A binder for this site has to cover oily side chains while accommodating the acidic and polar groups around them. The target, a DUF4298 domain-containing protein from Porphyromonadaceae, presents a mostly helical surface where leucines and aromatic rings lie among carboxylates, which are costly to bury without a partner.

Target sequence: MDEGRIARVREMEDALNRWVDLGNRGEALLEAMTADVQSLERLITYYSSPQWQRDYEDSNRGLFPEDLPQGVLSEDAVFDLLTQLHGLVEIVQTLDHRLEQIH

The starting design is a 74-residue minibinder: MSKRKLTKEERKAALIEFLKFLIKDLAEHYEVNKDYLKNNPGLKDRRRKRIEKFMDRILDEMEKIFKSIEKIKQ

Backbone model:
Amino acid sequence: MDEGRIARVREMEDALNRWVDLGNRGEALLEAMTADVQSLERLITYYSSPQWQRDYEDSNRGLFPEDLPQGVLSEDAVFDLLTQLHGLVEIVQTLDHRLEQIH
Amino acid sequence: MSKRKLTKEERKAALIEFLKFLIKDLAEHYEVNKDYLKNNPGLKDRRRKRIEKFMDRILDEMEKIFKSIEKIKQ
């Protein structure tokens, strides 16, 4: 058995294991996102509402309990999430294109 | 029903609709800030400028999303 054949099999086994792991993790992540899409829709709708602006002002005035996490009421936290989701769409398109090119 | 895979065109359409939803939400948030500036003419210059800068960031992101939609349609 020549060393070139052994090295090839080892390399291919390593690639298989990496891609099985990536596939399992990707599936779990996408399933989690899919299961929670309604909460995302509510969050995004809240961000574009007059209620968000009123809550933002009340947060700046210290009117919410001090131990309440209020990151959602920062100027840019939800905006940064939207940019992240836009970037995710672009990553999905790139991956889809790259996989489609495999003959 | 659960076994049917989406076609490439159906996947593209779904992504475009999500991106359109993001644009709509960003446009609405832009208007919330615009109304706030209009209704609060006494804001200090630093706060007014910070809000205006953020409104520019909203417009920039909306433009990027529009370009992504056009790329997907190709």

The binder's first helix lays Phe18, Phe21 and Leu26 against hydrophobic target residues, while its second runs past the target's Phe79 and His86. All structures here are modelled, so every effect on binding is a prediction and not a measurement.

Could you say whether K64V is a favourable change for binding?

Prediction: No, it is strongly unfavourable. The binder's Lys64, in the second helix, only grazes target His86, yet the valine mutant cannot be placed reliably on the target. That light contact does not explain the loss, though valine's low helix propensity may contribute. The starting design stays.

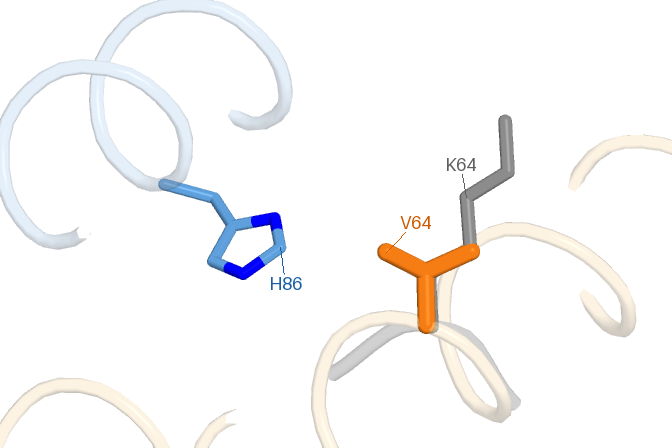
K64V beside target His86, with the old side chain gray, the new one orange and target residues blue. In every panel, a dashed line is a polar contact in that particular model; some don't hold up in repeat predictions, and the text doesn't count them.

How do E28A and H29Q together affect complex formation?

Prediction: They leave it essentially unaffected. In the first helix, Ala28 gives up a hydrogen bond to target Ser48. Gln29 loses contact with target Trp52 and the bond to the Tyr47 side chain, but still rests on Tyr47 and bonds to its backbone, which may suffice. Neither substitution is kept.

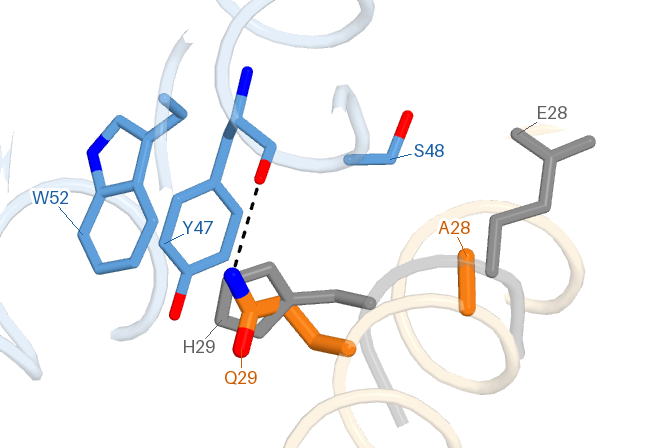
E28A and H29Q with target Tyr47, Ser48 and Trp52.

Is the D25A mutant an upgrade or a downgrade?

Prediction: An upgrade. Asp25, in the first helix, lies against target Ile44 and hydrogen-bonds to Ser48. Alanine bonds to that serine through its backbone, while binder Leu22 gains contact with target His86 and binder Glu28 loses its Ser48 bond. Removing a charge beside the oily isoleucine plausibly helps. This becomes the best design so far.

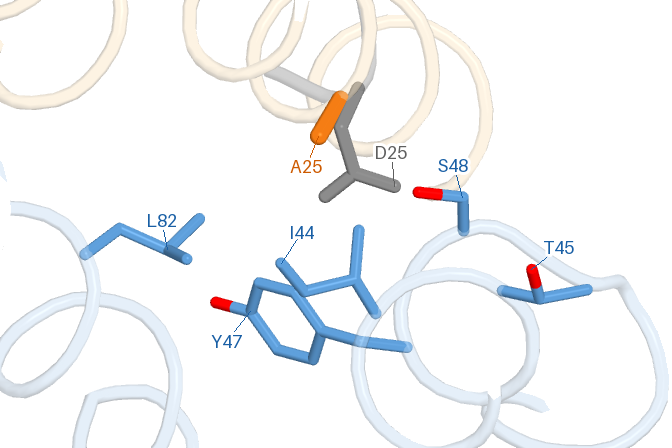
D25A among target Ile44, Tyr47, Ser48 and Leu82.

Which way does affinity move with E61Y and I72Y?

Prediction: Downward. In the second helix, Tyr61 retains glutamate's contacts with target Phe79, Thr83 and His86 and adds a bond to the Thr83 backbone. Tyr72 stays against target Gln93 and bonds to Glu90. These added contacts do not explain the decline, and neither substitution can be blamed alone. Both are discarded.

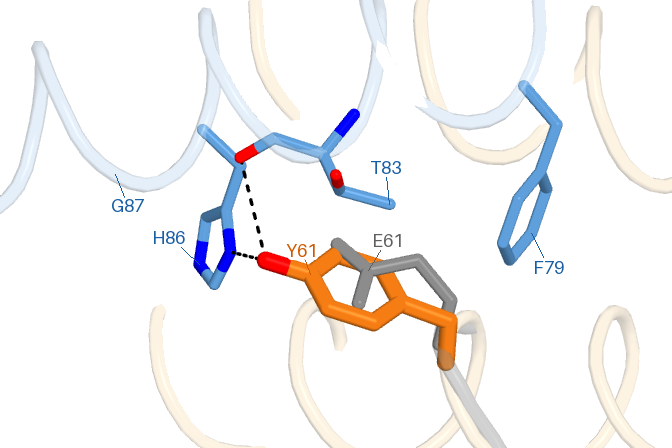
E61Y with target Phe79, Thr83 and His86.

Would leaving A25G off the panel mean missing a better binder?

Prediction: No, it is expected to bind about the same. Glycine preserves the backbone bond to target Ser48, suggesting that the earlier gain comes from removing aspartate more than from alanine's methyl group. Ala25 stays.

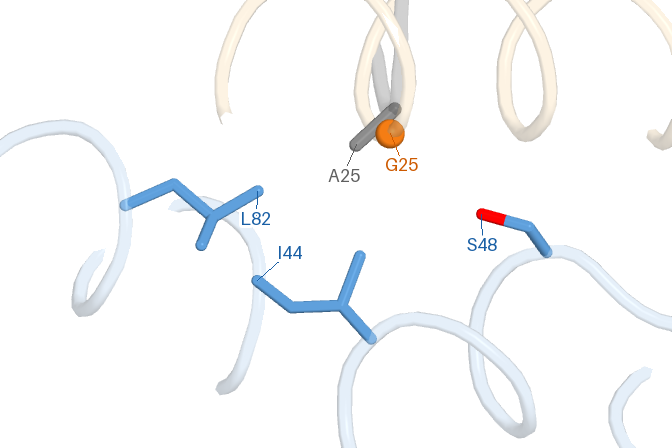
A25G near target Ile44, Ser48 and Leu82.

How would you characterise binding with H29Q and I65Y?

Prediction: Impaired. Gln29 still touches target Tyr47 but loses histidine's hydrogen bonds and its contact with target Trp52. Tyr65, in the second helix, stays on target His86 and bonds to the Leu82 backbone, while binder Glu61 and Ser68 lose bonds to target His86 and Glu90, respectively. Since H29Q is tolerated in an earlier pairing, tyrosine's bulk is a suspect, though unproven. Neither is kept.

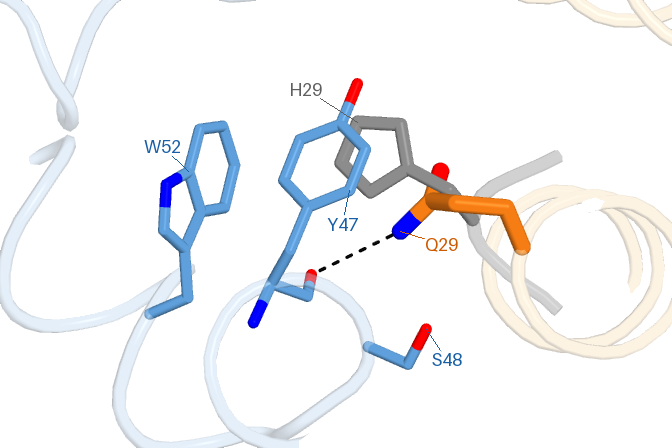
H29Q with target Tyr47, Ser48 and Trp52.

Is Y36F a favourable change for binding?

Prediction: Neutral. In the first helix, either ring lies against target Gln53 and Glu57, so the hydroxyl appears dispensable. The binder retains Tyr36.

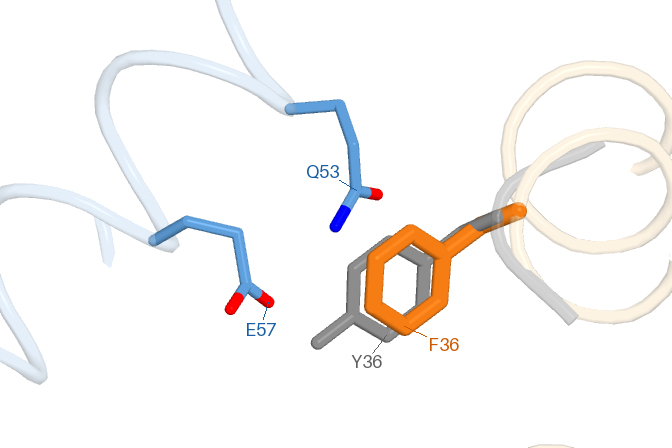
Y36F beside target Gln53 and Glu57.

What do K3W and K44D do to complex formation?

Prediction: They favour it. Both binder positions lie in loops, and neither touches the target consistently before or after. Elsewhere, binder Arg4 gains a salt bridge to target Glu27 and binder Phe21 reaches target Leu40 and Glu41, while Tyr36 stops packing against target Glu57. The benefit may be indirect and cannot be assigned to either substitution. Both join the best design so far.

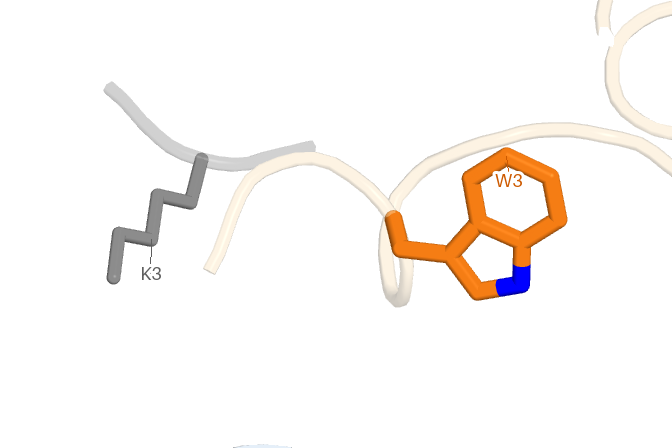
K3W, with the old binder laid onto the new pose and no target residue near enough to draw.

On this new background, is Y36F an upgrade or a downgrade?

Prediction: Neither; a sideways move. Binder Tyr36 now hydrogen-bonds to target Glu57. Phenylalanine forfeits that bond while staying on target Gln53, so the bond seems to be worth little. Tyrosine remains.

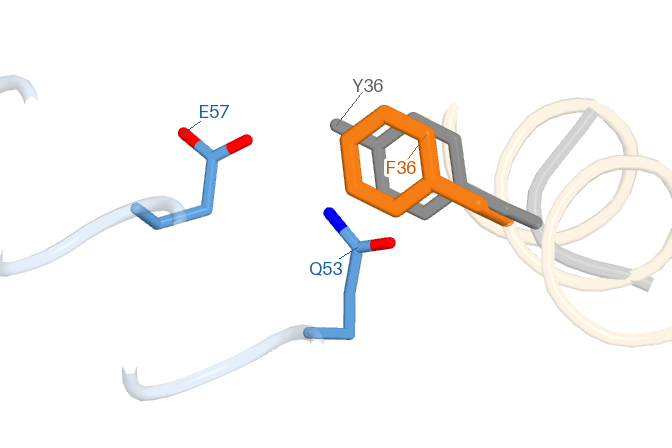
Y36F with target Gln53 and Glu57.

In which direction do V32I and Y36F move affinity?

Prediction: It stays about where it is. In the first helix, Ile32 extends valine's contact with target Ser48 to Ser49 and Gln53, and Phe36 touches target Glu57 without bonding to it. Binder Phe21 meanwhile leaves target Leu40 and Glu41, perhaps offsetting any gain. The pair is set aside.

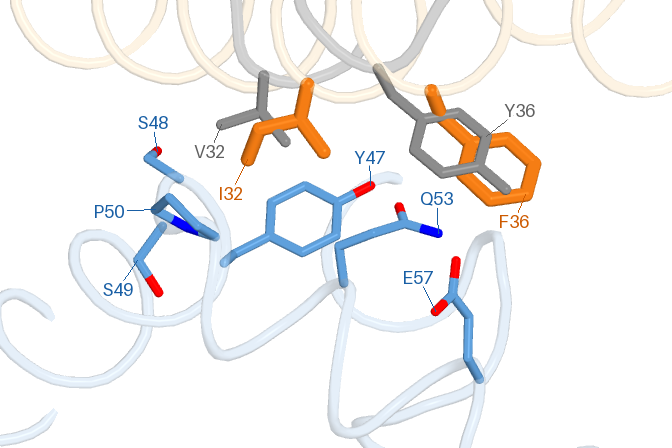
V32I and Y36F near target Ser48, Ser49, Gln53 and Glu57.

Would skipping the mutant with F18L and I65H mean missing a better binder?

Prediction: No, modelled binding declines. Binder Phe18 spans target Leu85 and Val89, whereas the smaller leucine reaches only Val89. His65 rests on target His86 as isoleucine does, but binder Glu61 loses its hydrogen bond there. Thinner hydrophobic cover, disturbance around His86 or both could be responsible. Neither substitution is kept.

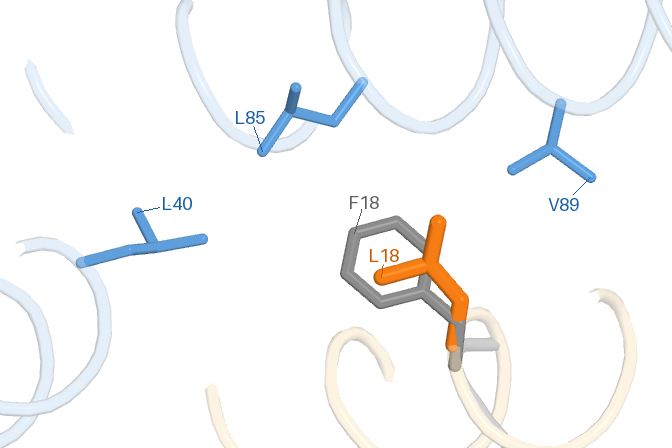
F18L with target Leu40, Leu85 and Val89.

How would you describe binding with V32I alone?

Prediction: Essentially unchanged. The extra carbon again reaches target Ser49 and Gln53, and binder Phe21 again loses target Leu40 and Glu41. Contact seems to be traded from one spot to another, and Val32 stays.

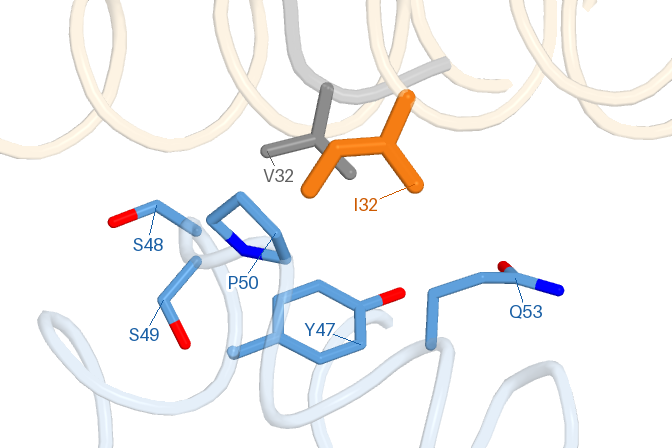
V32I beside target Ser48, Ser49 and Gln53.

Could you say whether L15S with Y36S is favourable?

Prediction: Neither favourable nor harmful. In the first helix, Ser15 exchanges leucine's packing on target Val89 for a hydrogen bond to Gln93. Ser36 only brushes target Gln53 and Glu57, the partners of the tyrosine it replaces. Both large side chains appear replaceable, at least together, but the serines are not adopted.

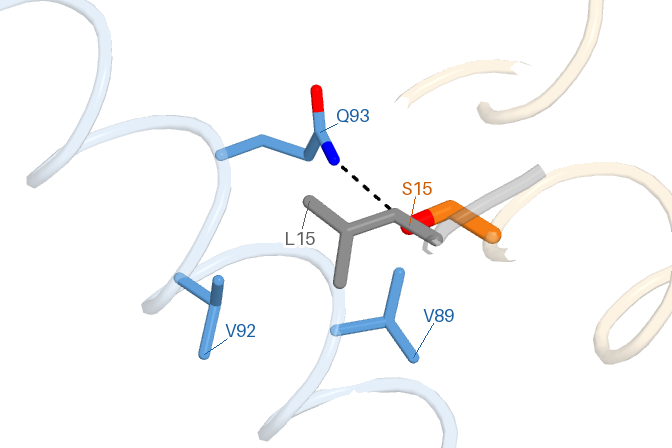
L15S with target Val89, Val92 and Gln93.

What effect would you expect from E61Q on complex formation?

Prediction: Little or none. Like glutamate, the binder's glutamine lies against target Phe79 and Thr83 and hydrogen-bonds to His86. Shape and hydrogen bonding probably matter more here than charge. Glu61 is retained.

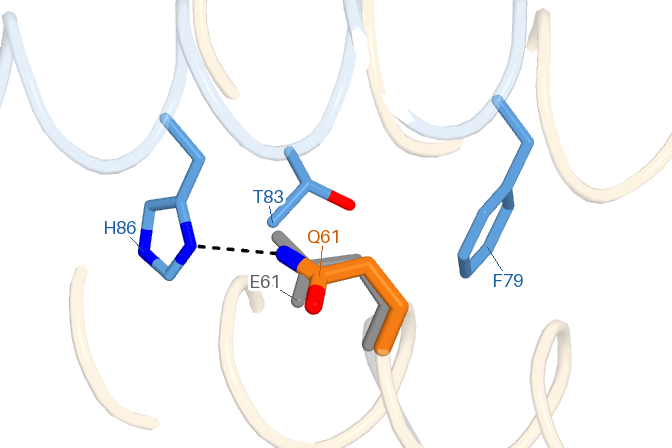
E61Q with target Phe79, Thr83 and His86.

Is the mutant carrying F21Y and Y36E an upgrade or a downgrade?

Prediction: A sideways move. Binder Tyr21 holds on to target Ile44 but loses Leu40 and Glu41, and binder Glu36 puts a negative charge near target Glu57 in place of a hydrogen bond. The contacts do not explain why this costs so little. Neither substitution is carried forward.

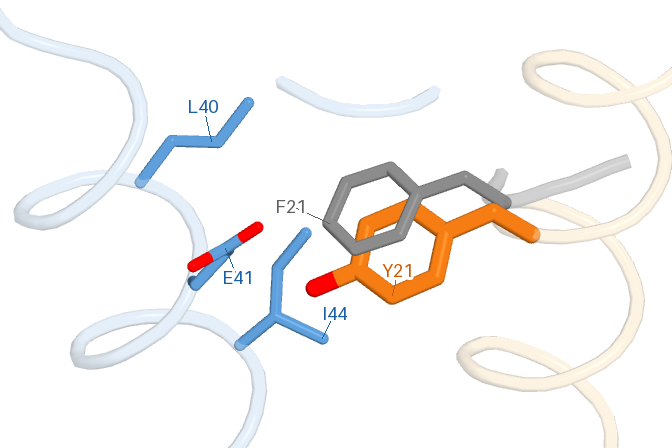
F21Y near target Leu40, Glu41 and Ile44.

Where does affinity go with F54N and I65T?

Prediction: Downward. Phe54, in the second helix, covers target Glu75, Asp76 and Phe79, while asparagine only hydrogen-bonds to Glu75. Thr65 likewise swaps packing on target His86 for a hydrogen bond. Polar bonds may repay lost nonpolar surface poorly, since water competes for them, although the two effects cannot be separated. Both substitutions are dropped.

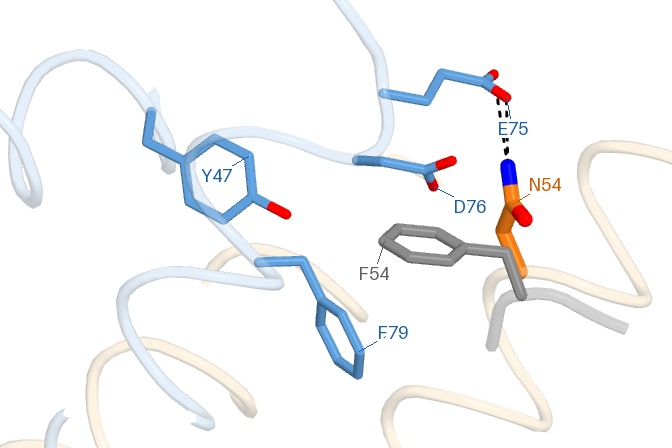
F54N with target Glu75, Asp76 and Phe79.

Would leaving R4W off the panel mean missing a better binder?

Prediction: Yes, it is expected to bind better. This loop position gives up arginine's salt bridge and packing with target Glu27 and sets tryptophan against target Leu99. The neighbouring binder Trp3 now rests on target Val92, suggesting that the two rings extend the hydrophobic interface. The substitution is kept.

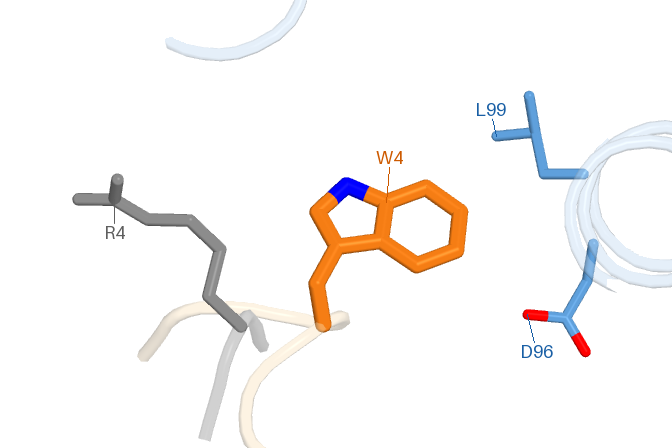
R4W near target Asp96 and Leu99, with the old binder laid onto the new pose.

The best design overall carries K3W, R4W, D25A and K44D and is predicted to bind far better than the start, with a confidently modelled interface: MSWWKLTKEERKAALIEFLKFLIKALAEHYEVNKDYLKNNPGLDDRRRKRIEKFMDRILDEMEKIFKSIEKIKQ

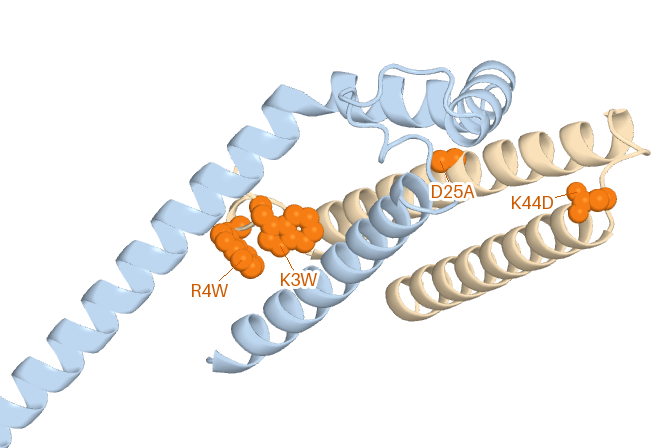
The whole final complex, with the target pale blue, the binder pale orange and side chains that differ from the start as orange spheres.

For this target, the predictions favour broad nonpolar coverage with polar partners alongside. In the binder's opening loop, that means Trp4 on target Leu99 and Trp3 on target Val92. In the first helix, it means a small, uncharged residue at position 25 beside target Ile44, with Phe18, Leu22 and Leu26 covering the target's Leu85, Val89, Leu82 and Phe79. In the second, Phe54 and Ile65 supply packing against target Phe79 and His86, respectively, and glutamate or glutamine at position 61 bonds to that histidine. Binder Lys8, Arg11 and Arg57 pair with target carboxylates, though their contribution is untested.

Binder positions 32 and 36 tolerate change without predicted gain. The predictions argue against aspartate at 25 and especially valine at 64. They also counsel caution about shrinking Phe18 or Phe54, replacing Ile65, or placing tyrosines at 61 and 72, although that evidence comes only from paired substitutions.